The target is a protein from Pseudomonadota annotated as a phosphonate transporter, and the sequence used here may be just one domain of it. The site combines its N-terminal stretch, the face of several strands and an adjoining loop. The binder is a nanobody, numbered sequentially along its chain rather than by an antibody scheme.

Target sequence: MSDVERDALPFGIVGFPADTTVQVYNATEARLSGLDRASVMGVPFFEAVAQCMNNFMVAQRFEEEPEIDDIVPYVLTLRMRPTKVRLRLLASPETARRYVLIER

Starting nanobody: QVQLQESGGGLVAAGGSLRLSCAASGNISRIIATGWYRQAPGKERELVASILTFGSTVYADSVKGRFTISRDNAKNTVYLAMASLKPEDTAVYYCAALTLNTDPSSRDPDGLRLYWGQGTQVTVSS

Co-folded model of the target and the binder:
Amino acid sequence: MSDVERDALPFGIVGFPADTTVQVYNATEARLSGLDRASVMGVPFFEAVAQCMNNFMVAQRFEEEPEIDDIVPYVLTLRMRPTKVRLRLLASPETARRYVLIER
Amino acid sequence: QVQLQESGGGLVAAGGSLRLSCAASGNISRIIATGWYRQAPGKERELVASILTFGSTVYADSVKGRFTISRDNAKNTVYLAMASLKPEDTAVYYCAALTLNTDPSSRDPDGLRLYWGQGTQVTVSS
Repeated sequence: MSDVERDALPFGIVGFPADTTVQVYNATEARLSGLDRASVMGVPFFEAVAQCMNNFMVAQRFEEEPEIDDIVPYVLTLRMRPTKVRLRLLASPETARRYVLIER
Repeated sequence: QVQLQESGGGLVAAGGSLRLSCAASGNISRIIATGWYRQAPGKERELVASILTFGSTVYADSVKGRFTISRDNAKNTVYLAMASLKPEDTAVYYCAALTLNTDPSSRDPDGLRLYWGQGTQVTVSS
């Protein structure tokens, strides 16, 4: 799936391997989060980009569950502005990359 | 593999209505999101509407209040009801499906794939 295709999606996509370093950050998420794609790419996602998700509800699930497909109502606190979202958490033992889809 | 078949396009006068259909077949259990995009001549393909597996919907600002996306899970079909059509809605409309590929034999490290239909022409006469 190309960056052009990811950027055409109406929701944010963040993708990362097991070490959580950002490999995918689409234009939709960059625009809605206000974070520049270039500053996020290659950065540990939960530790350095989205600390509000660095907990047992999101980040720890990716560490402990080999297979995830679940929708989690959530409040993002990026840039100190609480925003209600729905997160879709995706992980599979068949794929190296995991995803957080962010629907506002 | 997912196959998408659009139907319901055609010629319609301004102010009229059309209903597009997108029938999905193949490995449809892995569809995460389905949406409609459109491409007018000389323009880039743009989002029109999208629906996620659990029913939340997104619309482009240019179509809000006029277009409605819906899903019939029994028929594996997504619809786009278009009302109050304008000449600027003239485009080829494409159905797209986002899937998570879990085929163990493929071992695809990306996992996400976007499938497209062939497109259906909508022409709105002034």

All structures here are computed, and each change in binding comes from how a structure prediction model rates that variant's interface, not from a measurement.

At the start, the nanobody's CDR1 and CDR2 lie against the target's Phe11, Ile71, Arg86, Arg88 and Glu103, while its framework meets Ala8 and Pro10. CDR3 spans the target's N-terminus and loop, with its Asp110 forming salt bridges to Arg6 and Arg97. Each round edits the baseline, the best design so far, which at first is the starting nanobody.

What does A33V do in CDR1? Predicted binding stays about the same. Valine rests on the target's Phe11 just as alanine does, so the added methyl groups seem tolerated without offering much. The baseline stands.

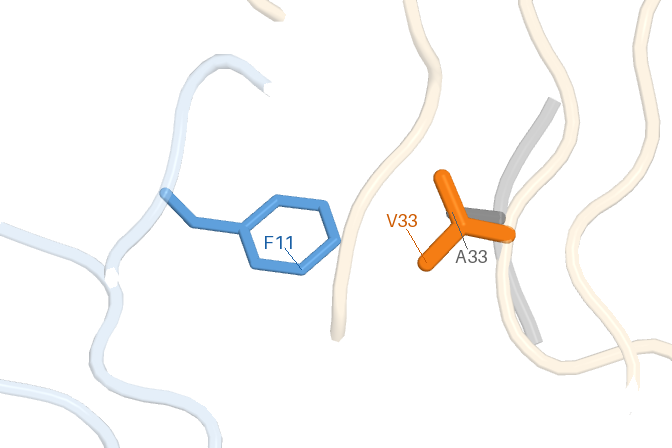
A33V beside the target's Phe11, with the old side chain in gray, the new one in orange and target residues in blue. Throughout, dashed lines are the polar contacts of just the one model drawn; the discussion ignores those that don't recur across predictions.

How does V58I, in CDR2, fare? It too is predicted to leave binding essentially unchanged. Both side chains lie against the target's Pro10, and the extra carbon finds no new partner. The edit is not kept.

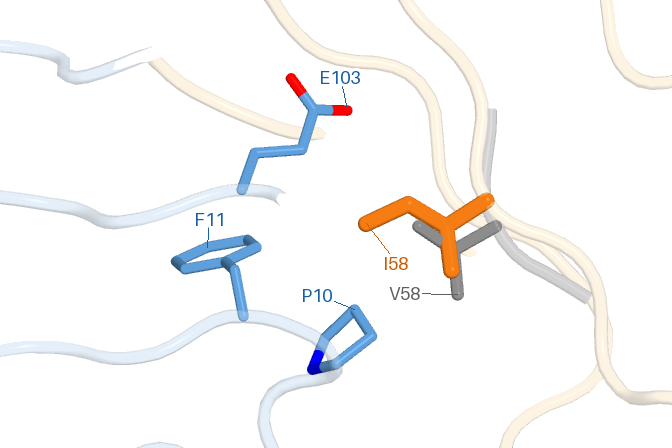
V58I with the target's Pro10, Phe11 and Glu103.

What happens with F54L+L112F? The pair is predicted to diminish binding sharply and is discarded. In the baseline, CDR2's Phe54 covers the target's Ile71, and CDR3's Leu112 sits against Ile13 and Tyr99. The variant cannot be placed reliably on the target. A ring at 112 might crowd its neighbors, but neither edit can be singled out.

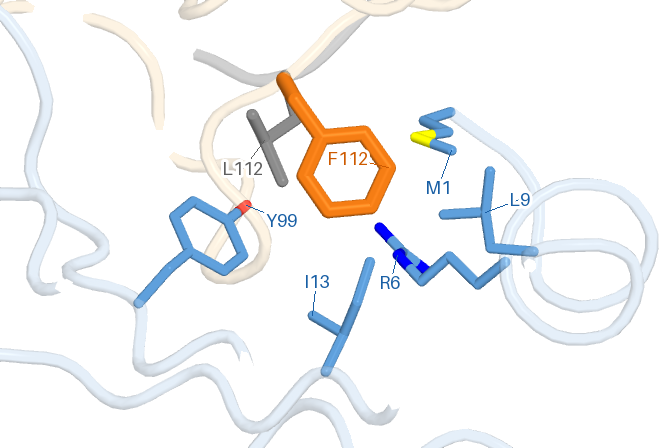
L112F near the target's Ile13 and Tyr99, with the variant laid onto the earlier design's pose.

And I32R+F54M+D108G? A steep loss of binding is predicted, again without a trustworthy pose, so the baseline holds. Arginine replaces a CDR1 isoleucine that lies along the target's Arg88, which could bring like charges together. However, the variant also gives up the Phe54 ring and a CDR3 aspartate that grazes the target's Thr95, leaving the cause open.

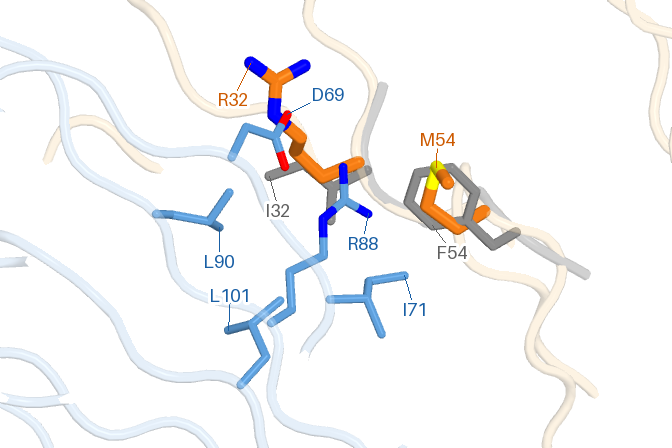
I32R and F54M near the target's Ile71, Arg88 and Leu90.

Does P104R make a difference in CDR3? Hardly any is predicted, and it is left behind. Proline leans on the target's Glu94. Arginine could in principle pair with that acid, but it settles on no lasting partner.

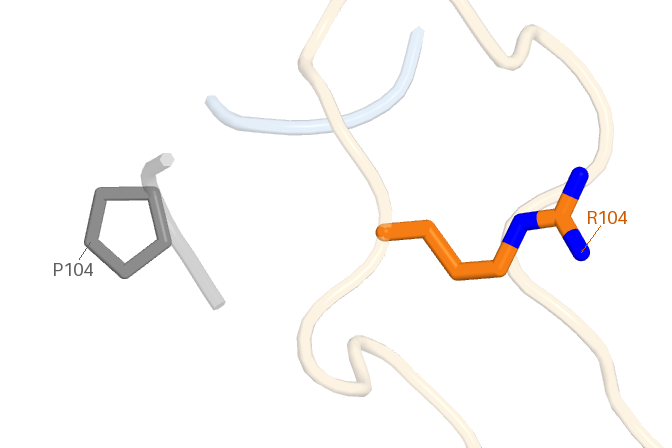
P104R, with the old binder laid onto the new pose and no target residue close enough to draw.

What comes of L52I+N101I+P109L? Predicted binding holds roughly level, and none of the edits is retained. In CDR2, Ile52 keeps leucine's contacts with the target's Phe11 and Glu103. In CDR3, position 101 only brushes the target's Thr95 either way, while Leu109 loses proline's backbone hydrogen bond to Arg97 at no evident net cost.

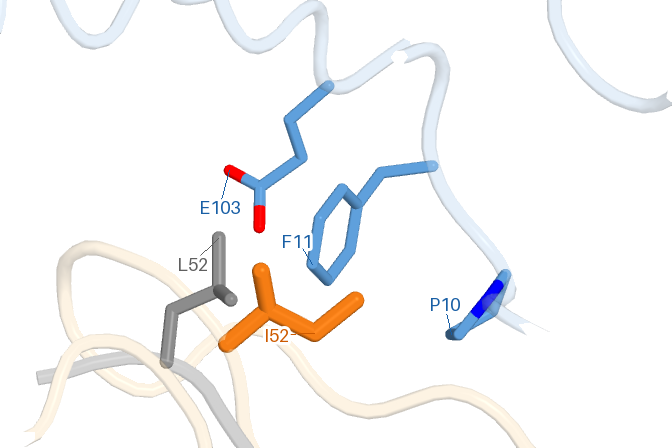
L52I beside the target's Pro10, Phe11 and Glu103.

What about F54S on its own? No appreciable change in binding is predicted. Serine merely skims the target's Ile71 and Glu103, whereas phenylalanine rests firmly on Ile71. The ring therefore appears dispensable in this setting, though the baseline keeps it.

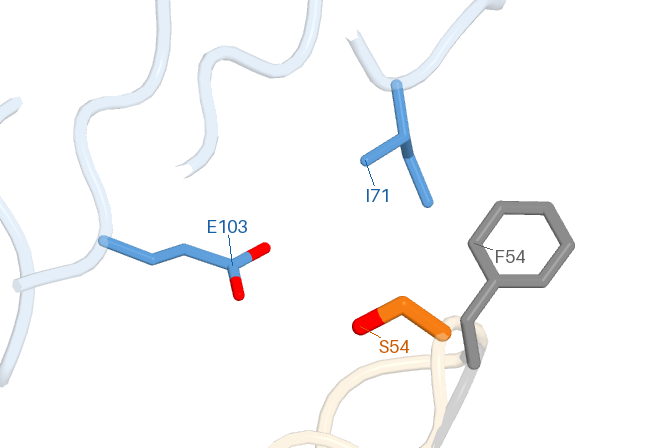
F54S with the target's Ile71 and Glu103.

Where does I32V+S56R+D108E lead? It is predicted to diminish binding and is dropped. Val32 preserves the backbone hydrogen bond to the target's Arg88 and adds contact with Leu90, while position 108 stays peripheral. In CDR2, Ser56 hydrogen-bonds to both Arg86 and Glu103 of the target. Arginine there forms a salt bridge with Glu103 but brings its positive charge close to Arg86, so repulsion is a plausible, unproven cause.

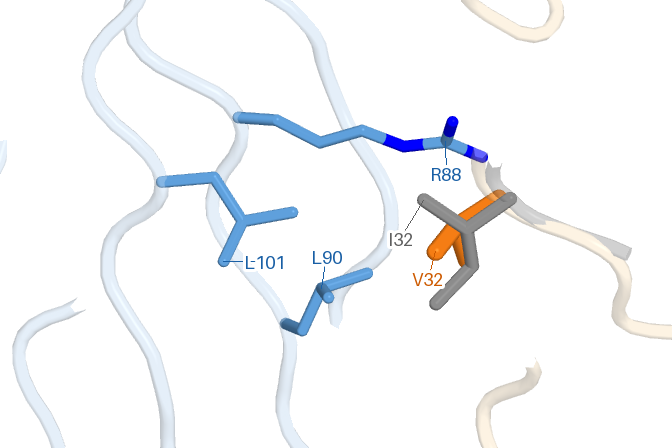
I32V beside the target's Arg88, Leu90 and Leu101.

How does the interface respond to S50L+G111H+L114I? Weaker binding is predicted, and the baseline remains. Leu50 in CDR2 and His111 in CDR3 turn glancing contacts with the target's Pro10 and Thr95 into closer ones, while Ile114 keeps Met1 but loses Glu5. The binder's Arg30 gains a salt bridge to Glu67, yet its Tyr37 loses a hydrogen bond to Ala8, Asp110 its backbone bond to Tyr99, and Ala33 its contact with Phe11. The added bulk may be shifting the binder out of its fit.

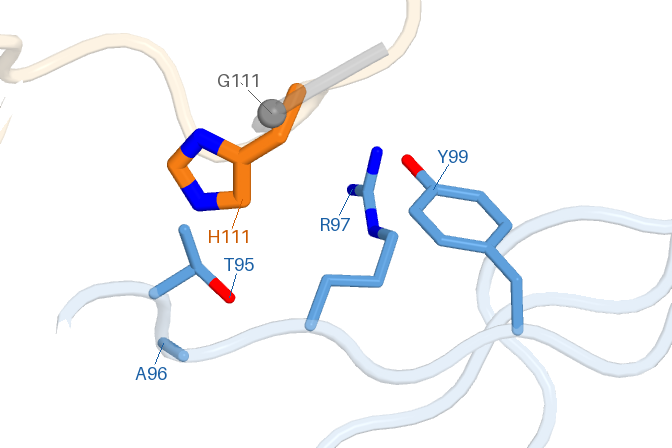
G111H near the target's Thr95, Ala96, Arg97 and Tyr99.

What is the effect of S50A+L52Q+L98I? Binding is predicted to be much as before, so these edits go no further. Position 50 remains at the fringe of the target's Pro10. Gln52 gives up Phe11 but hydrogen-bonds to Glu103, and CDR3's Ile98 moves from Met1 and Phe11 to Leu9. The gains and losses may cancel.

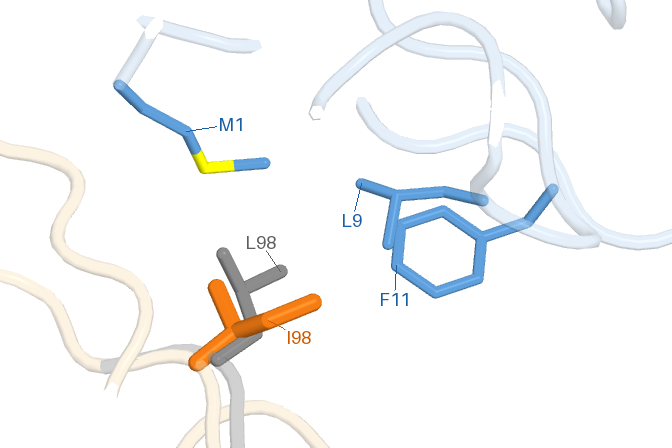
L98I among the target's Met1, Leu9 and Phe11.

What does I32Y bring? The prediction is for little change, and Ile32 stays. Tyrosine lies across the target's Arg88 and Leu90 but lacks the earlier backbone hydrogen bond to Arg88. Elsewhere, the binder's Trp116 gains a hydrogen bond to Glu5, without an overall benefit.

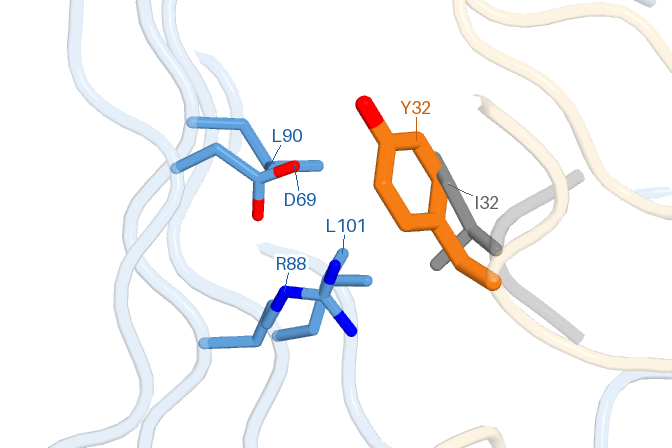
I32Y with the target's Arg88, Leu90 and Leu101.

What happens when CDR2 takes T53S+S56T? The pair is predicted to boost binding and becomes the new baseline. Position 53 trades a hydrogen bond to the target's Arg88 for side-chain and backbone bonds to Glu103, plus contact with Ile71. Thr56 lets go of Glu103 but keeps the bond to Arg86 and nestles against it, as Phe54 now does too. Small hydroxyl side chains seem to suit this mix of charges, although the edits' separate shares are unknown.

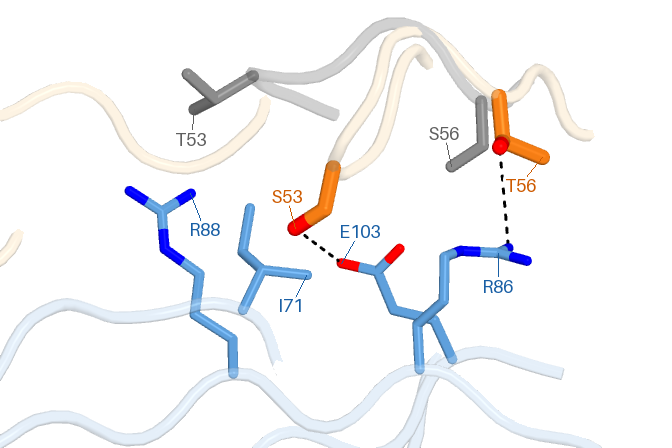
T53S and S56T with the target's Ile71, Arg86, Arg88 and Glu103, the old binder laid onto the new pose.

How does F54T fare between those two residues? It is predicted to diminish binding and is set aside. Threonine retains the ring's contacts with the target's Ile71 and Arg86 and adds hydrogen bonds to Arg86 and Glu103. Meanwhile, the binder's Ser53 regains its bond to Arg88 but loses Ile71 and its backbone bond to Glu103, and Ile32 loses its backbone bond to Arg88. The new bonds may come at the neighbors' expense.

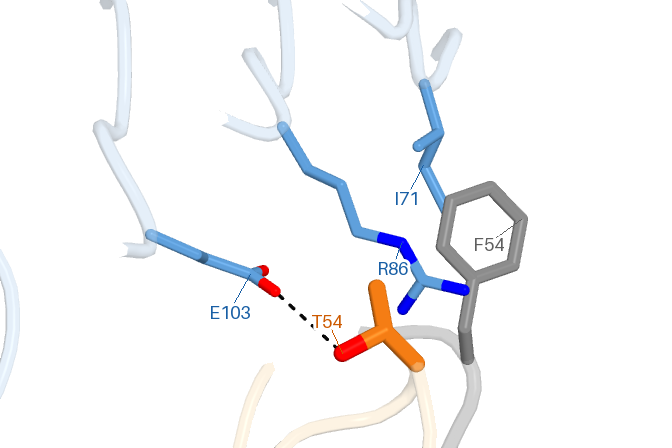
F54T beside the target's Ile71, Arg86 and Glu103.

What follows from L52V+P104H+L112V? Predicted binding falls, and the baseline is unchanged. Val52 keeps the target's Phe11 but no longer reaches Glu103, and His104 meets Ala96 instead of Glu94. Val112 loses Tyr99 and scarcely reaches Ile13. The shorter side chains may leave gaps, but the binder also docks differently, making blame hard to assign.

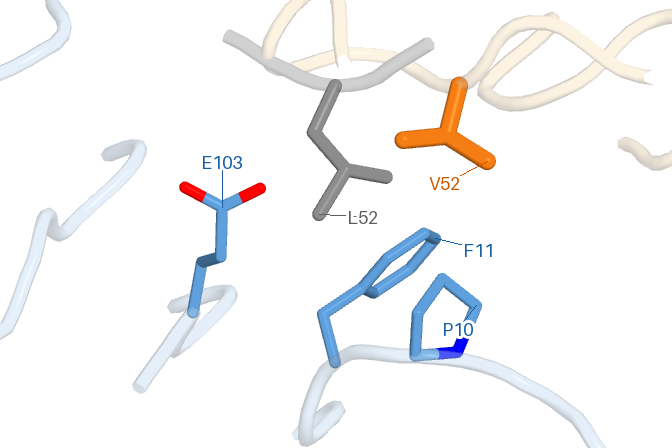
L52V near the target's Pro10, Phe11 and Glu103.

What does L100F do in CDR3? It is predicted to boost binding greatly and joins the baseline. Leucine rests only on the target's Leu90, whereas phenylalanine also reaches Ala91, Ser92, Thr95 and Tyr99. The broad ring appears to fill a hollow between strands and loop. The binder's Pro109 also gains a backbone hydrogen bond to Ala96, though Leu112 slips off Ile13.

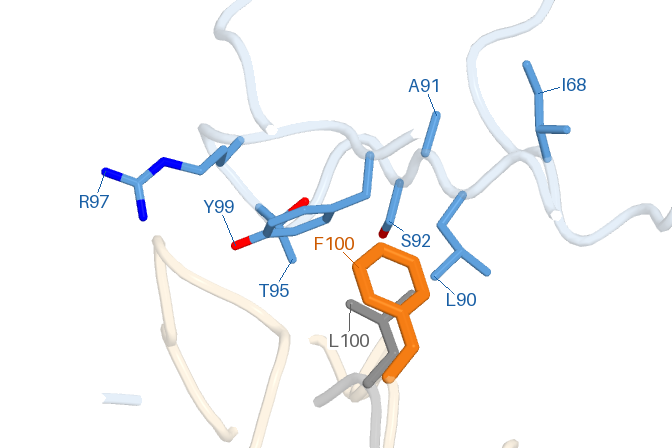
L100F among the target's Leu90, Ala91, Ser92, Thr95 and Tyr99.

And what of F54T+V58S+P109R? Together they are predicted to boost binding, and all are carried forward. Thr54 leaves the target's Ile71 and hydrogen-bonds to Arg86, while Ser58 still meets Pro10. Arg109 keeps the backbone bonds to Ala96 and Arg97 and now lies against Ala96. The binder's Ser53 and Thr56 regain bonds to Arg88 and Glu103 respectively, while Tyr37 leaves Ala8 and Ile32 loses its backbone bond. Since F54T alone was unfavorable on an earlier baseline, either its effect depends on context or its companions outweigh it.

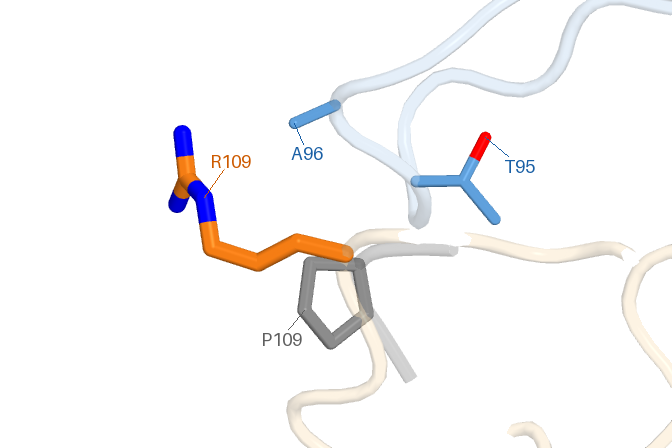
P109R beside the target's Thr95 and Ala96.

The best design overall thus carries T53S+F54T+S56T+V58S+L100F+P109R. Its modelled interface is confident, and it is predicted to bind far better than the starting nanobody.

Final nanobody: QVQLQESGGGLVAAGGSLRLSCAASGNISRIIATGWYRQAPGKERELVASILSTGTTSYADSVKGRFTISRDNAKNTVYLAMASLKPEDTAVYYCAALTFNTDPSSRDRDGLRLYWGQGTQVTVSS

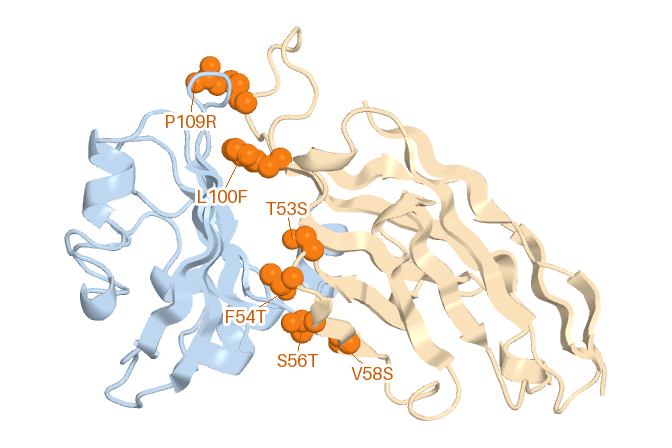
The final complex, with the target in pale blue, the binder in pale orange and side chains that differ from the start as orange spheres.

For this target, the predictions most clearly favor phenylalanine at binder position 100, set between the target's Leu90, Thr95 and Tyr99. They also favor small hydroxyl side chains at 53 and 56, facing Arg86, Arg88 and Glu103, while the choice at 54 depends on context. Binder Asp110, never edited, supplies an acid for Arg6 and Arg97, and the backbone at 109 pairs with the target's loop. Leucines at 52, 98, 112 and 114 provide nonpolar cover for Phe11, Met1 and Tyr99.

The features to avoid are less certain, because they appear only in combined edits: arginine at binder positions 32 or 56 beside the target's arginines, added bulk at 50 and 111, and a larger or smaller replacement for Leu112.